User: The target is ferredoxin from a Candidatus Woesearchaeota archaeon.

Target sequence: MPRYKITYDKEKCIGAMTCVANSPDSWEYDGDRKVNLKGAVFNKETQKYELIIESNDDRFEKDMDAATGCPVDGVIKIERLDD

Starting minibinder sequence: SFEEEVAKKIKKLVDKNGFKEKFKNAKDEDEQYDVLIELVELIKDLIEREYSEEKEQLKAYKIAGKIIKKLKNA

Predicted structure:
């Protein structure tokens, strides 16, 4: 089962909603202009939201699509953690 | 097709509002970000006005994202 870390720079988000469209299990509208990564914890040192997920291949593919589909570089990053 | 119709509407919005020139004239990341915010807000307004079903809106957001990315990187 894929185990991976999603890093989200909300400050740079433009609100394009592509991540919600690609991976609705992980991403949701924040009620304002941007999005939230469900269950993420804010890292004060990096100023980014972080989430560690262990899930199936289908969700991993959708989360990768959310990261690559974001029109702004550096907003969503995925790092594979499994060996 | 739905995808072609959505793309046509978004490209028309881009052309009507001069976004190609706005991106070309953006001198730094801050200006590019402001142009992106303006474009995104107009696209969201269009999508919410034209499509009432969530599935259609999500598909439209995907198509919009591709167009925004191409425009930003042109």
């Amino acid at each position: 089962m894929p185990r991976y870390k999603i890093t989200y720079d909300k400050e740079k988000c433009i609100g394009a909603m592509t991540c919600v469209a690609n991976s609705p299990d992980s991403w949701e509208y924040d009620g304002d202009r941007k999005v939230n990564l469900k269950g993420a914890v804010f890292n004060k040192e990096t100023q980014k939201y972080e989430l560690i997920i262990e899930s199936n291949d289908d969700r991993f593919e959708k989360d990768m699509d959310a990261a690559t589909g974001c029109p702004v570089d550096g907003v969503i990053k995925i790092e594979r953690l499994d060996d | 097709s739905f995808e072609e119709e959505v793309a046509k509407k978004i490209k028309k919005l881009v052309d009507k509002n001069g976004f190609k020139e706005k991106f070309k004239n953006a001198k730094d990341e801050d200006e590019q970000y402001d142009v992106l915010i303006e474009l995104v807000e107009l696209i969201k307004d269009l999508i919410e006005r034209e499509y009432s079903e969530e599935k259609e809106q999500l598909k439209a957001y995907k198509i919009a994202g591709k167009i925004i990315k191409k425009l930003k990187n042109a």

Model: Every structure and effect described here comes from computational prediction, not measurement.

User: Is the interaction with the target likely to be reinforced by E48F/I68M in the binder?

Model: Yes, it is predicted to be reinforced, and both replacements are kept. Met68 rests against the target's Pro71, as isoleucine does, while position 48 makes no lasting contact either way. The binder's Leu36 shifts from target Ile14 to Pro71. Its Tyr33 trades hydrogen bonds to the target backbone at Glu11 and Cys13 for one at Lys12, and also reaches Val72. Flexible methionine may let the binder settle differently, though neither replacement is tested alone.

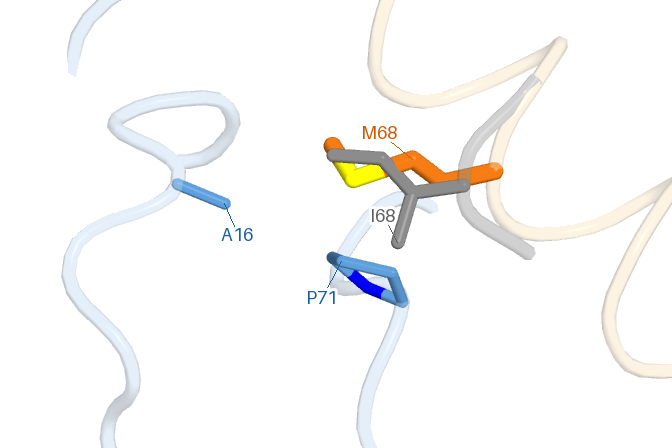
I68M, with the old side chain gray, the new one orange, and target Ala16 and Pro71 blue. The close-ups each come from a single predicted structure, whose polar contacts are dashed; only those that persist from model to model count as bonds in the text.

User: Does Y61L/K72A do anything to binding at all?

Model: Yes, it weakens predicted binding, so it is dropped. The binder's Tyr61 lies against target Met17, which leucine only grazes. Alanine at 72 gives up lysine's salt bridge to target Asp73 and its hydrogen bond to the Pro71 backbone. Either loss could matter.

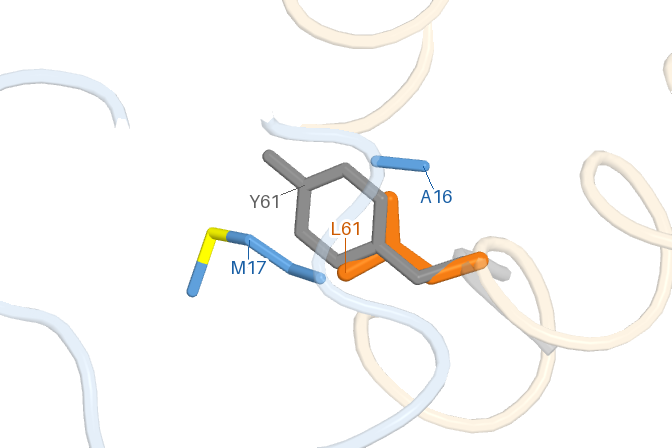
Y61L beside target Ala16 and Met17.

User: Is Y33D/K62R an improvement or a regression over the best design so far?

Model: A predicted regression. The binder's Tyr33 spans target Lys12, Ile14 and Val72, whereas the short, charged aspartate reaches only Val72 and loses the backbone hydrogen bond. Arginine at 62 also makes slighter contact than lysine with target Ala21 and Asn22.

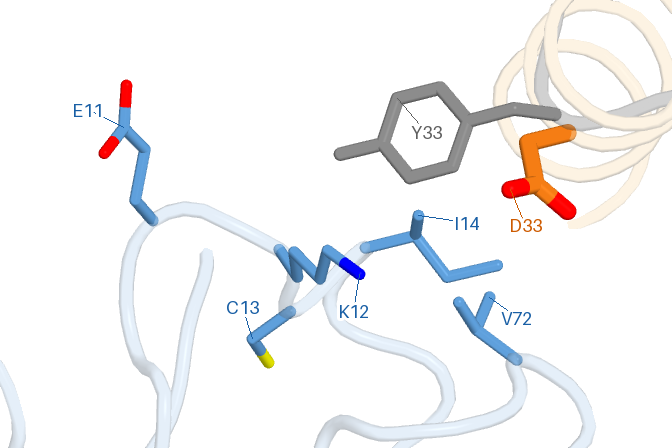
Y33D with target Glu11, Lys12, Cys13, Ile14 and Val72.

User: Is L36A/E41R bad news for binding?

Model: Yes, the prediction is very bad news. Alanine at 36 loses leucine's contact with target Pro71 and only brushes Ile14. Arginine at 41 removes the salt bridge to target Arg33 and may repel that residue. The binder's Tyr33 also shifts its hydrogen bond and leaves target Val72.

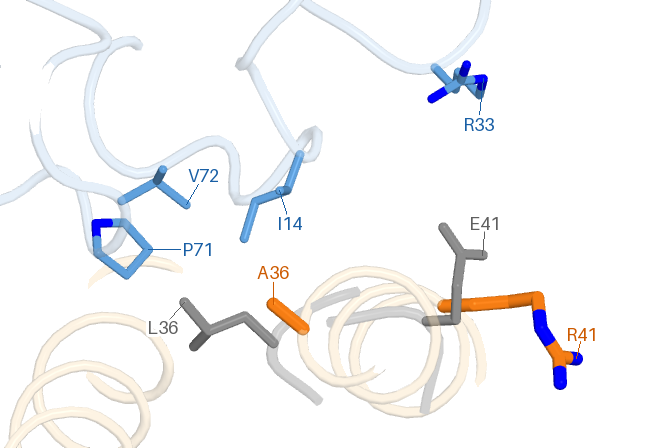
L36A/E41R with target Ile14, Arg33, Pro71 and Val72.

User: Is E41L/Y61R/K62M/K72M likely to reinforce the interaction?

Model: No, it is predicted to undermine it severely. No reliable bound arrangement emerges, so the new contacts are unknown. The replacements remove the salt bridge partners of target Arg33 and Asp73, the ring against Met17, and the lysine against Ala21 and Asn22, which may be too much together.

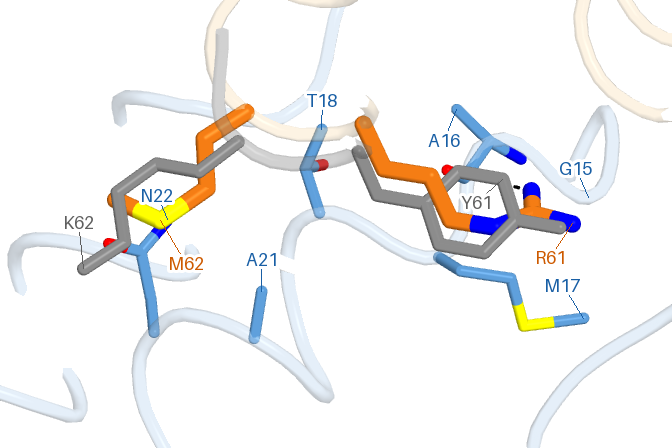
Y61R/K62M near target Ala16, Met17, Thr18, Ala21 and Asn22.

User: Does Y33F/I37M have any effect on binding?

Model: Yes, computed binding weakens. Phenylalanine at 33 still meets target Lys12 and Ile14, but lacks the hydroxyl for the backbone hydrogen bond and loses Val72. Methionine at 37 touches target Ile14 as isoleucine does. The missing hydroxyl is a plausible cause, though this trial does not isolate it.

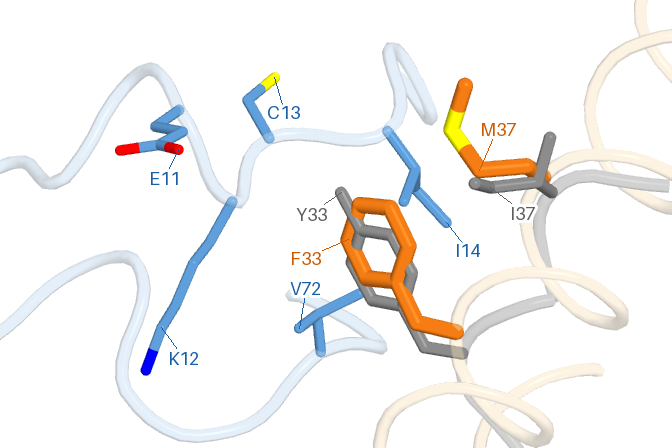
Y33F/I37M near target Lys12, Cys13, Ile14 and Val72.

User: In terms of binding, is L36V/V40N/L58V/G65M an improvement or a regression?

Model: A large predicted regression, with no dependable placement of the binder. The valines shorten the leucines that meet target Pro71, Val20 and Ala21, and asparagine replaces a valine facing target Ile14 and Ala16. The binder's Gly65 just skims target Thr18, so methionine may not fit there.

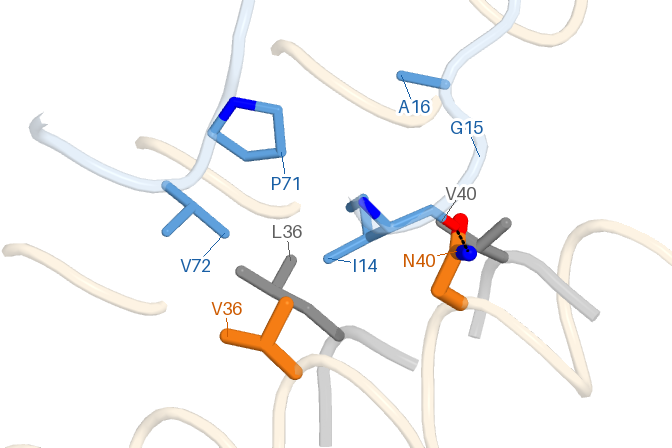
L36V/V40N with target Ile14, Gly15, Ala16, Pro71 and Val72.

User: Is L36I/L58I bad news for the interaction?

Model: Yes, predicted binding falls sharply. Isoleucine at 36 meets target Ile14 instead of Pro71, and at 58 it keeps target Ala21 but loses Val20. The binder's Tyr33 also lets go of target Lys12, and its Glu41 loses the salt bridge. Isoleucine branches closer to the backbone than leucine, which may disturb how the helices sit.

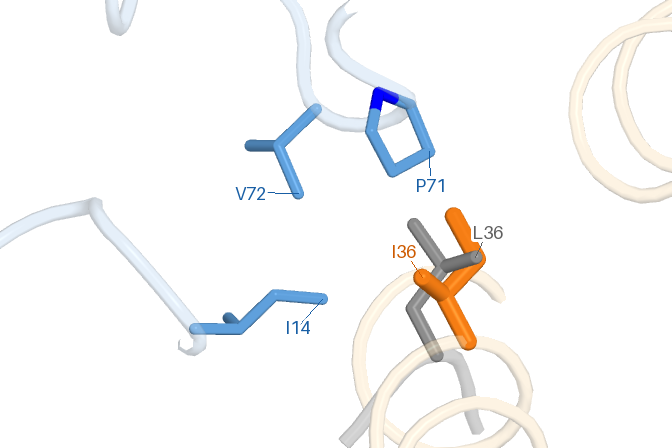
L36I beside target Ile14, Pro71 and Val72.

User: Is the interaction likely to be reinforced by I37A/V40T?

Model: Yes, reinforcement is predicted, and both replacements carry forward. Alanine at 37 touches target Ile14 more lightly than isoleucine, while threonine at 40, shaped much like valine, keeps target Ile14 and Ala16. Less crowding around Ile14 is possible, but no new contact explains the gain.

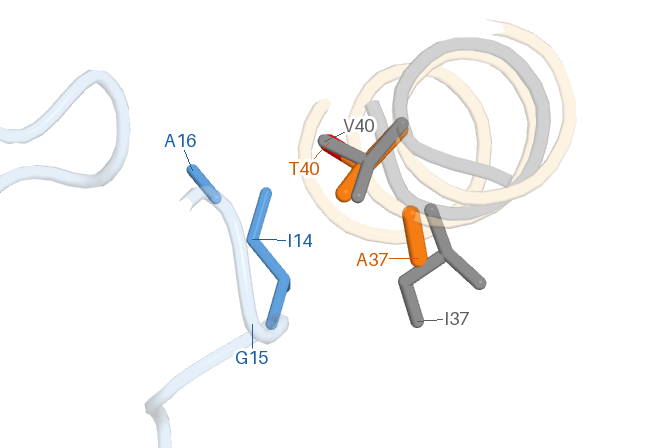
I37A/V40T with target Ile14, Gly15 and Ala16.

User: Does Q32V/V35L/D45A/K70E do anything to binding?

Model: Yes, it strengthens predicted binding and becomes the best design so far. None of these positions holds a contact with the target before or after, so the interface offers no explanation. Leucine and alanine suit helices better than valine and aspartate, which might steady the binder's fold.

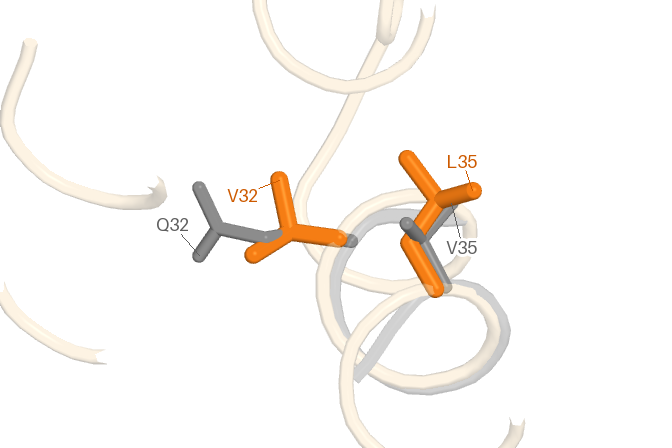
Q32V/V35L on the binder, with no target residue close enough to draw.

User: Is K44F/L58A/Y61F/K72P an improvement or a regression over that design?

Model: A large regression in predicted binding. Phenylalanine at 44 meets target Met17 but cannot make lysine's hydrogen bonds to the backbone of Gly15 and Arg33. Proline at 72 loses the links to target Pro71 and Asp73 and may distort the helix end. Alanine at 58 loses target Val20, while phenylalanine at 61 retains target Met17. The lost polar bonds are reasonable suspects.

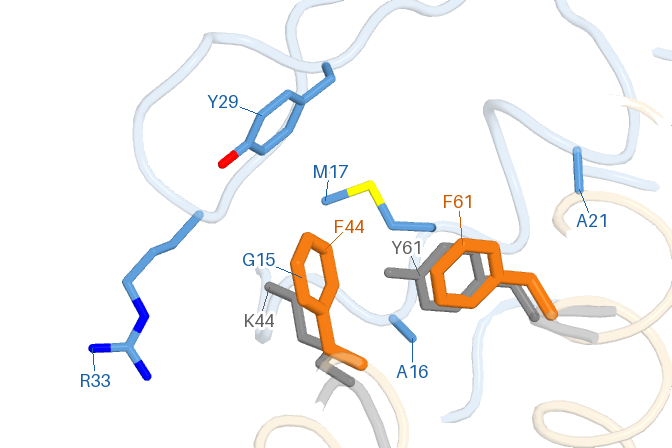
K44F/Y61F near target Gly15, Met17, Ala21, Tyr29 and Arg33.

User: Is T40N/K62I bad news for binding?

Model: No, the prediction is neither good nor bad, and the pair is not adopted. Asparagine at 40 keeps threonine's contacts and adds hydrogen bonds to the target backbone at Ile14 and Gly15. Isoleucine at 62 still meets target Ala21 and Asn22. However, the binder's Leu36, Ala37 and Leu58 lose contact with target Pro71, Ile14 and Val20 respectively, perhaps offsetting the new bonds.

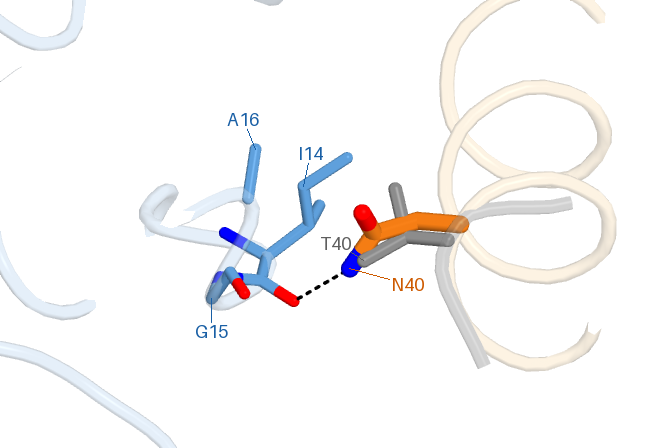
T40N beside target Ile14, Gly15 and Ala16.

User: Is V6A/M68I likely to reinforce the interaction?

Model: No, it is expected to undermine it. Restoring isoleucine at 68 keeps the contact with target Pro71, and position 6 has no stable target contact in either form. The result fits a preference for methionine, as the first trial does, but alanine at 6 could instead loosen the binder's own packing.

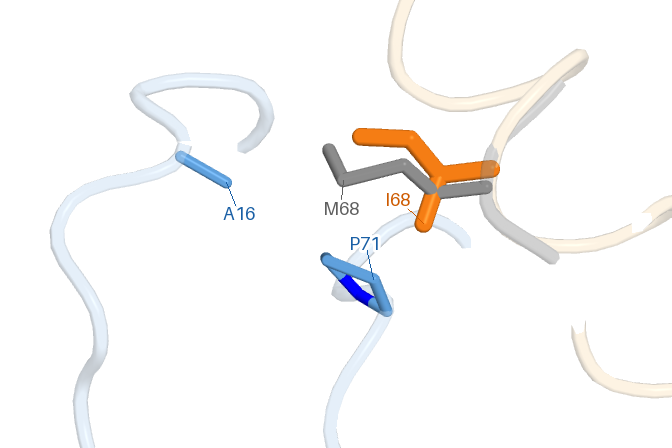
M68I with target Ala16 and Pro71.

User: Does L36I/Y61E change binding at all?

Model: Yes, it greatly weakens modelled binding. Isoleucine at 36 keeps target Pro71 but exchanges Val72, which leucine reaches in the best design so far, for Ile14. Glutamate at 61 still touches target Met17, though a charge probably suits that nonpolar side chain less than a ring does. The binder's Lys44 also loses its hydrogen bond to target Arg33, and its Ala37 leaves target Ile14.

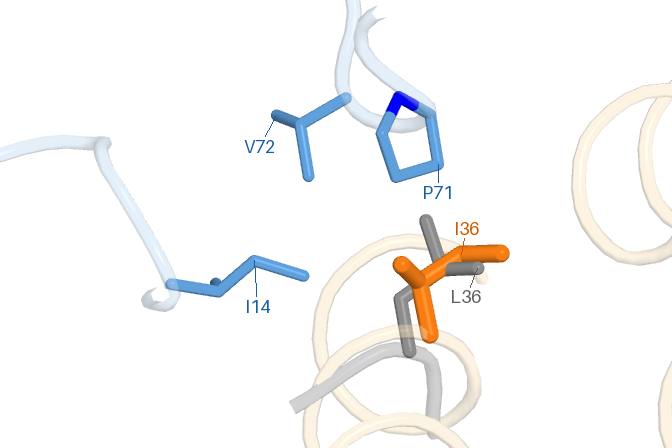
L36I near target Ile14, Pro71 and Val72.

User: For binding, is V32K/K62I an improvement or a regression?

Model: Neither; it is predicted to perform on par, so the best design so far stands. Position 32 stays off the interface, and isoleucine at 62 again covers target Ala21 and Asn22. The binder's Leu36 loses target Pro71 and Val72, and its Leu58 loses target Val20, without evident net cost.

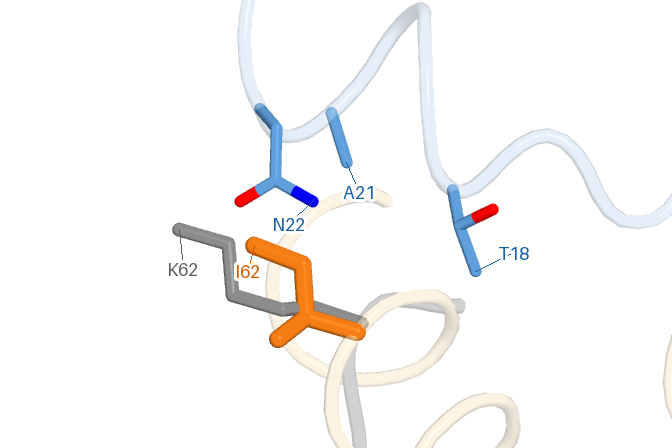
K62I with target Thr18, Ala21 and Asn22.

User: Does L36I/K62E spell bad news for binding?

Model: Yes, predicted binding is weaker. Isoleucine at 36 again swaps target Val72 for Ile14, and glutamate at 62 hardly reaches target Ala21 and Asn22. Glutamate offers less nonpolar surface than lysine or isoleucine, but either replacement could be responsible.

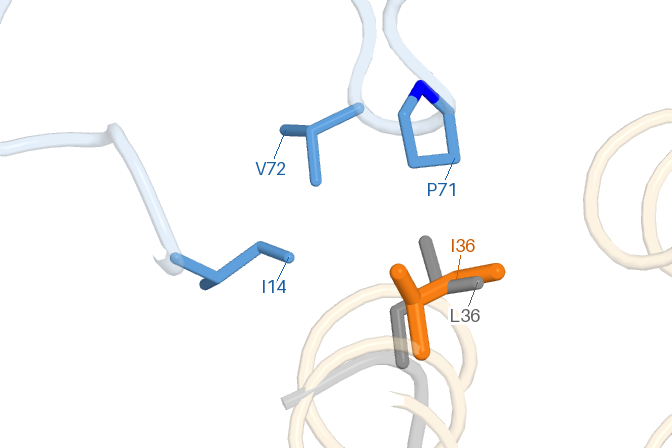
L36I alongside target Ile14, Pro71 and Val72.

User: Which design is best overall?

Model: The one combining E48F/I68M, I37A/V40T and Q32V/V35L/D45A/K70E. It is predicted to bind far better than the start, with a confidently modelled interface.

Final sequence: SFEEEVAKKIKKLVDKNGFKEKFKNAKDEDEVYDLLAELTELIKALIFREYSEEKEQLKAYKIAGKIMKELKNA

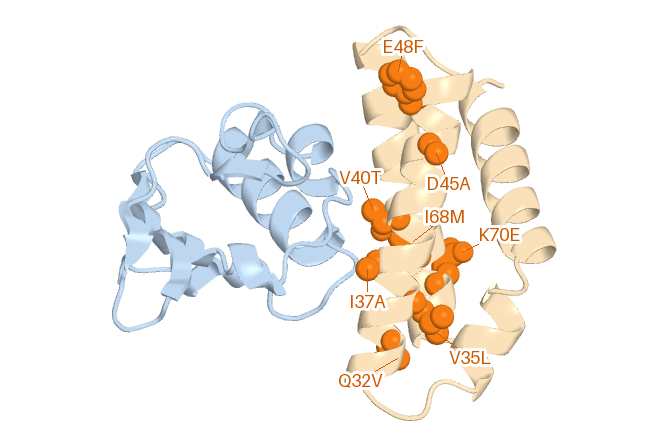
The final complex, with the target pale blue, the binder pale orange, and side chains that differ from the start as orange spheres.

User: What does this target want from a binder?

Model: The predictions favor two helices that combine nonpolar contact with hydrogen bonds to the target's backbone. On the binder's third helix, they favor Tyr33 bonding to target Lys12 and covering Ile14 and Val72, Leu36 beside target Pro71 and Val72, compact Ala37 and Thr40 against target Ile14, and Lys44 bonding to target Gly15 and Arg33.

On the fourth helix, they favor Leu58 against target Val20 and Ala21, aromatic Tyr61 on target Met17, and flexible Met68 on target Pro71. The binder's Lys69 bonds to the backbone of target Thr68, and its Lys72 supplies a positive charge for target Asp73. Position 62 appears to accept lysine or isoleucine.

The predictions disfavor variants that shorten Leu36 or Leu58 or branch them near the backbone, replace Tyr33 or Tyr61, or remove Lys44 or Lys72. Variants replacing Glu41 also fare poorly, although its salt bridge is absent from the final interface. Because the replacements all come in groups, each preference at a single position remains an inference.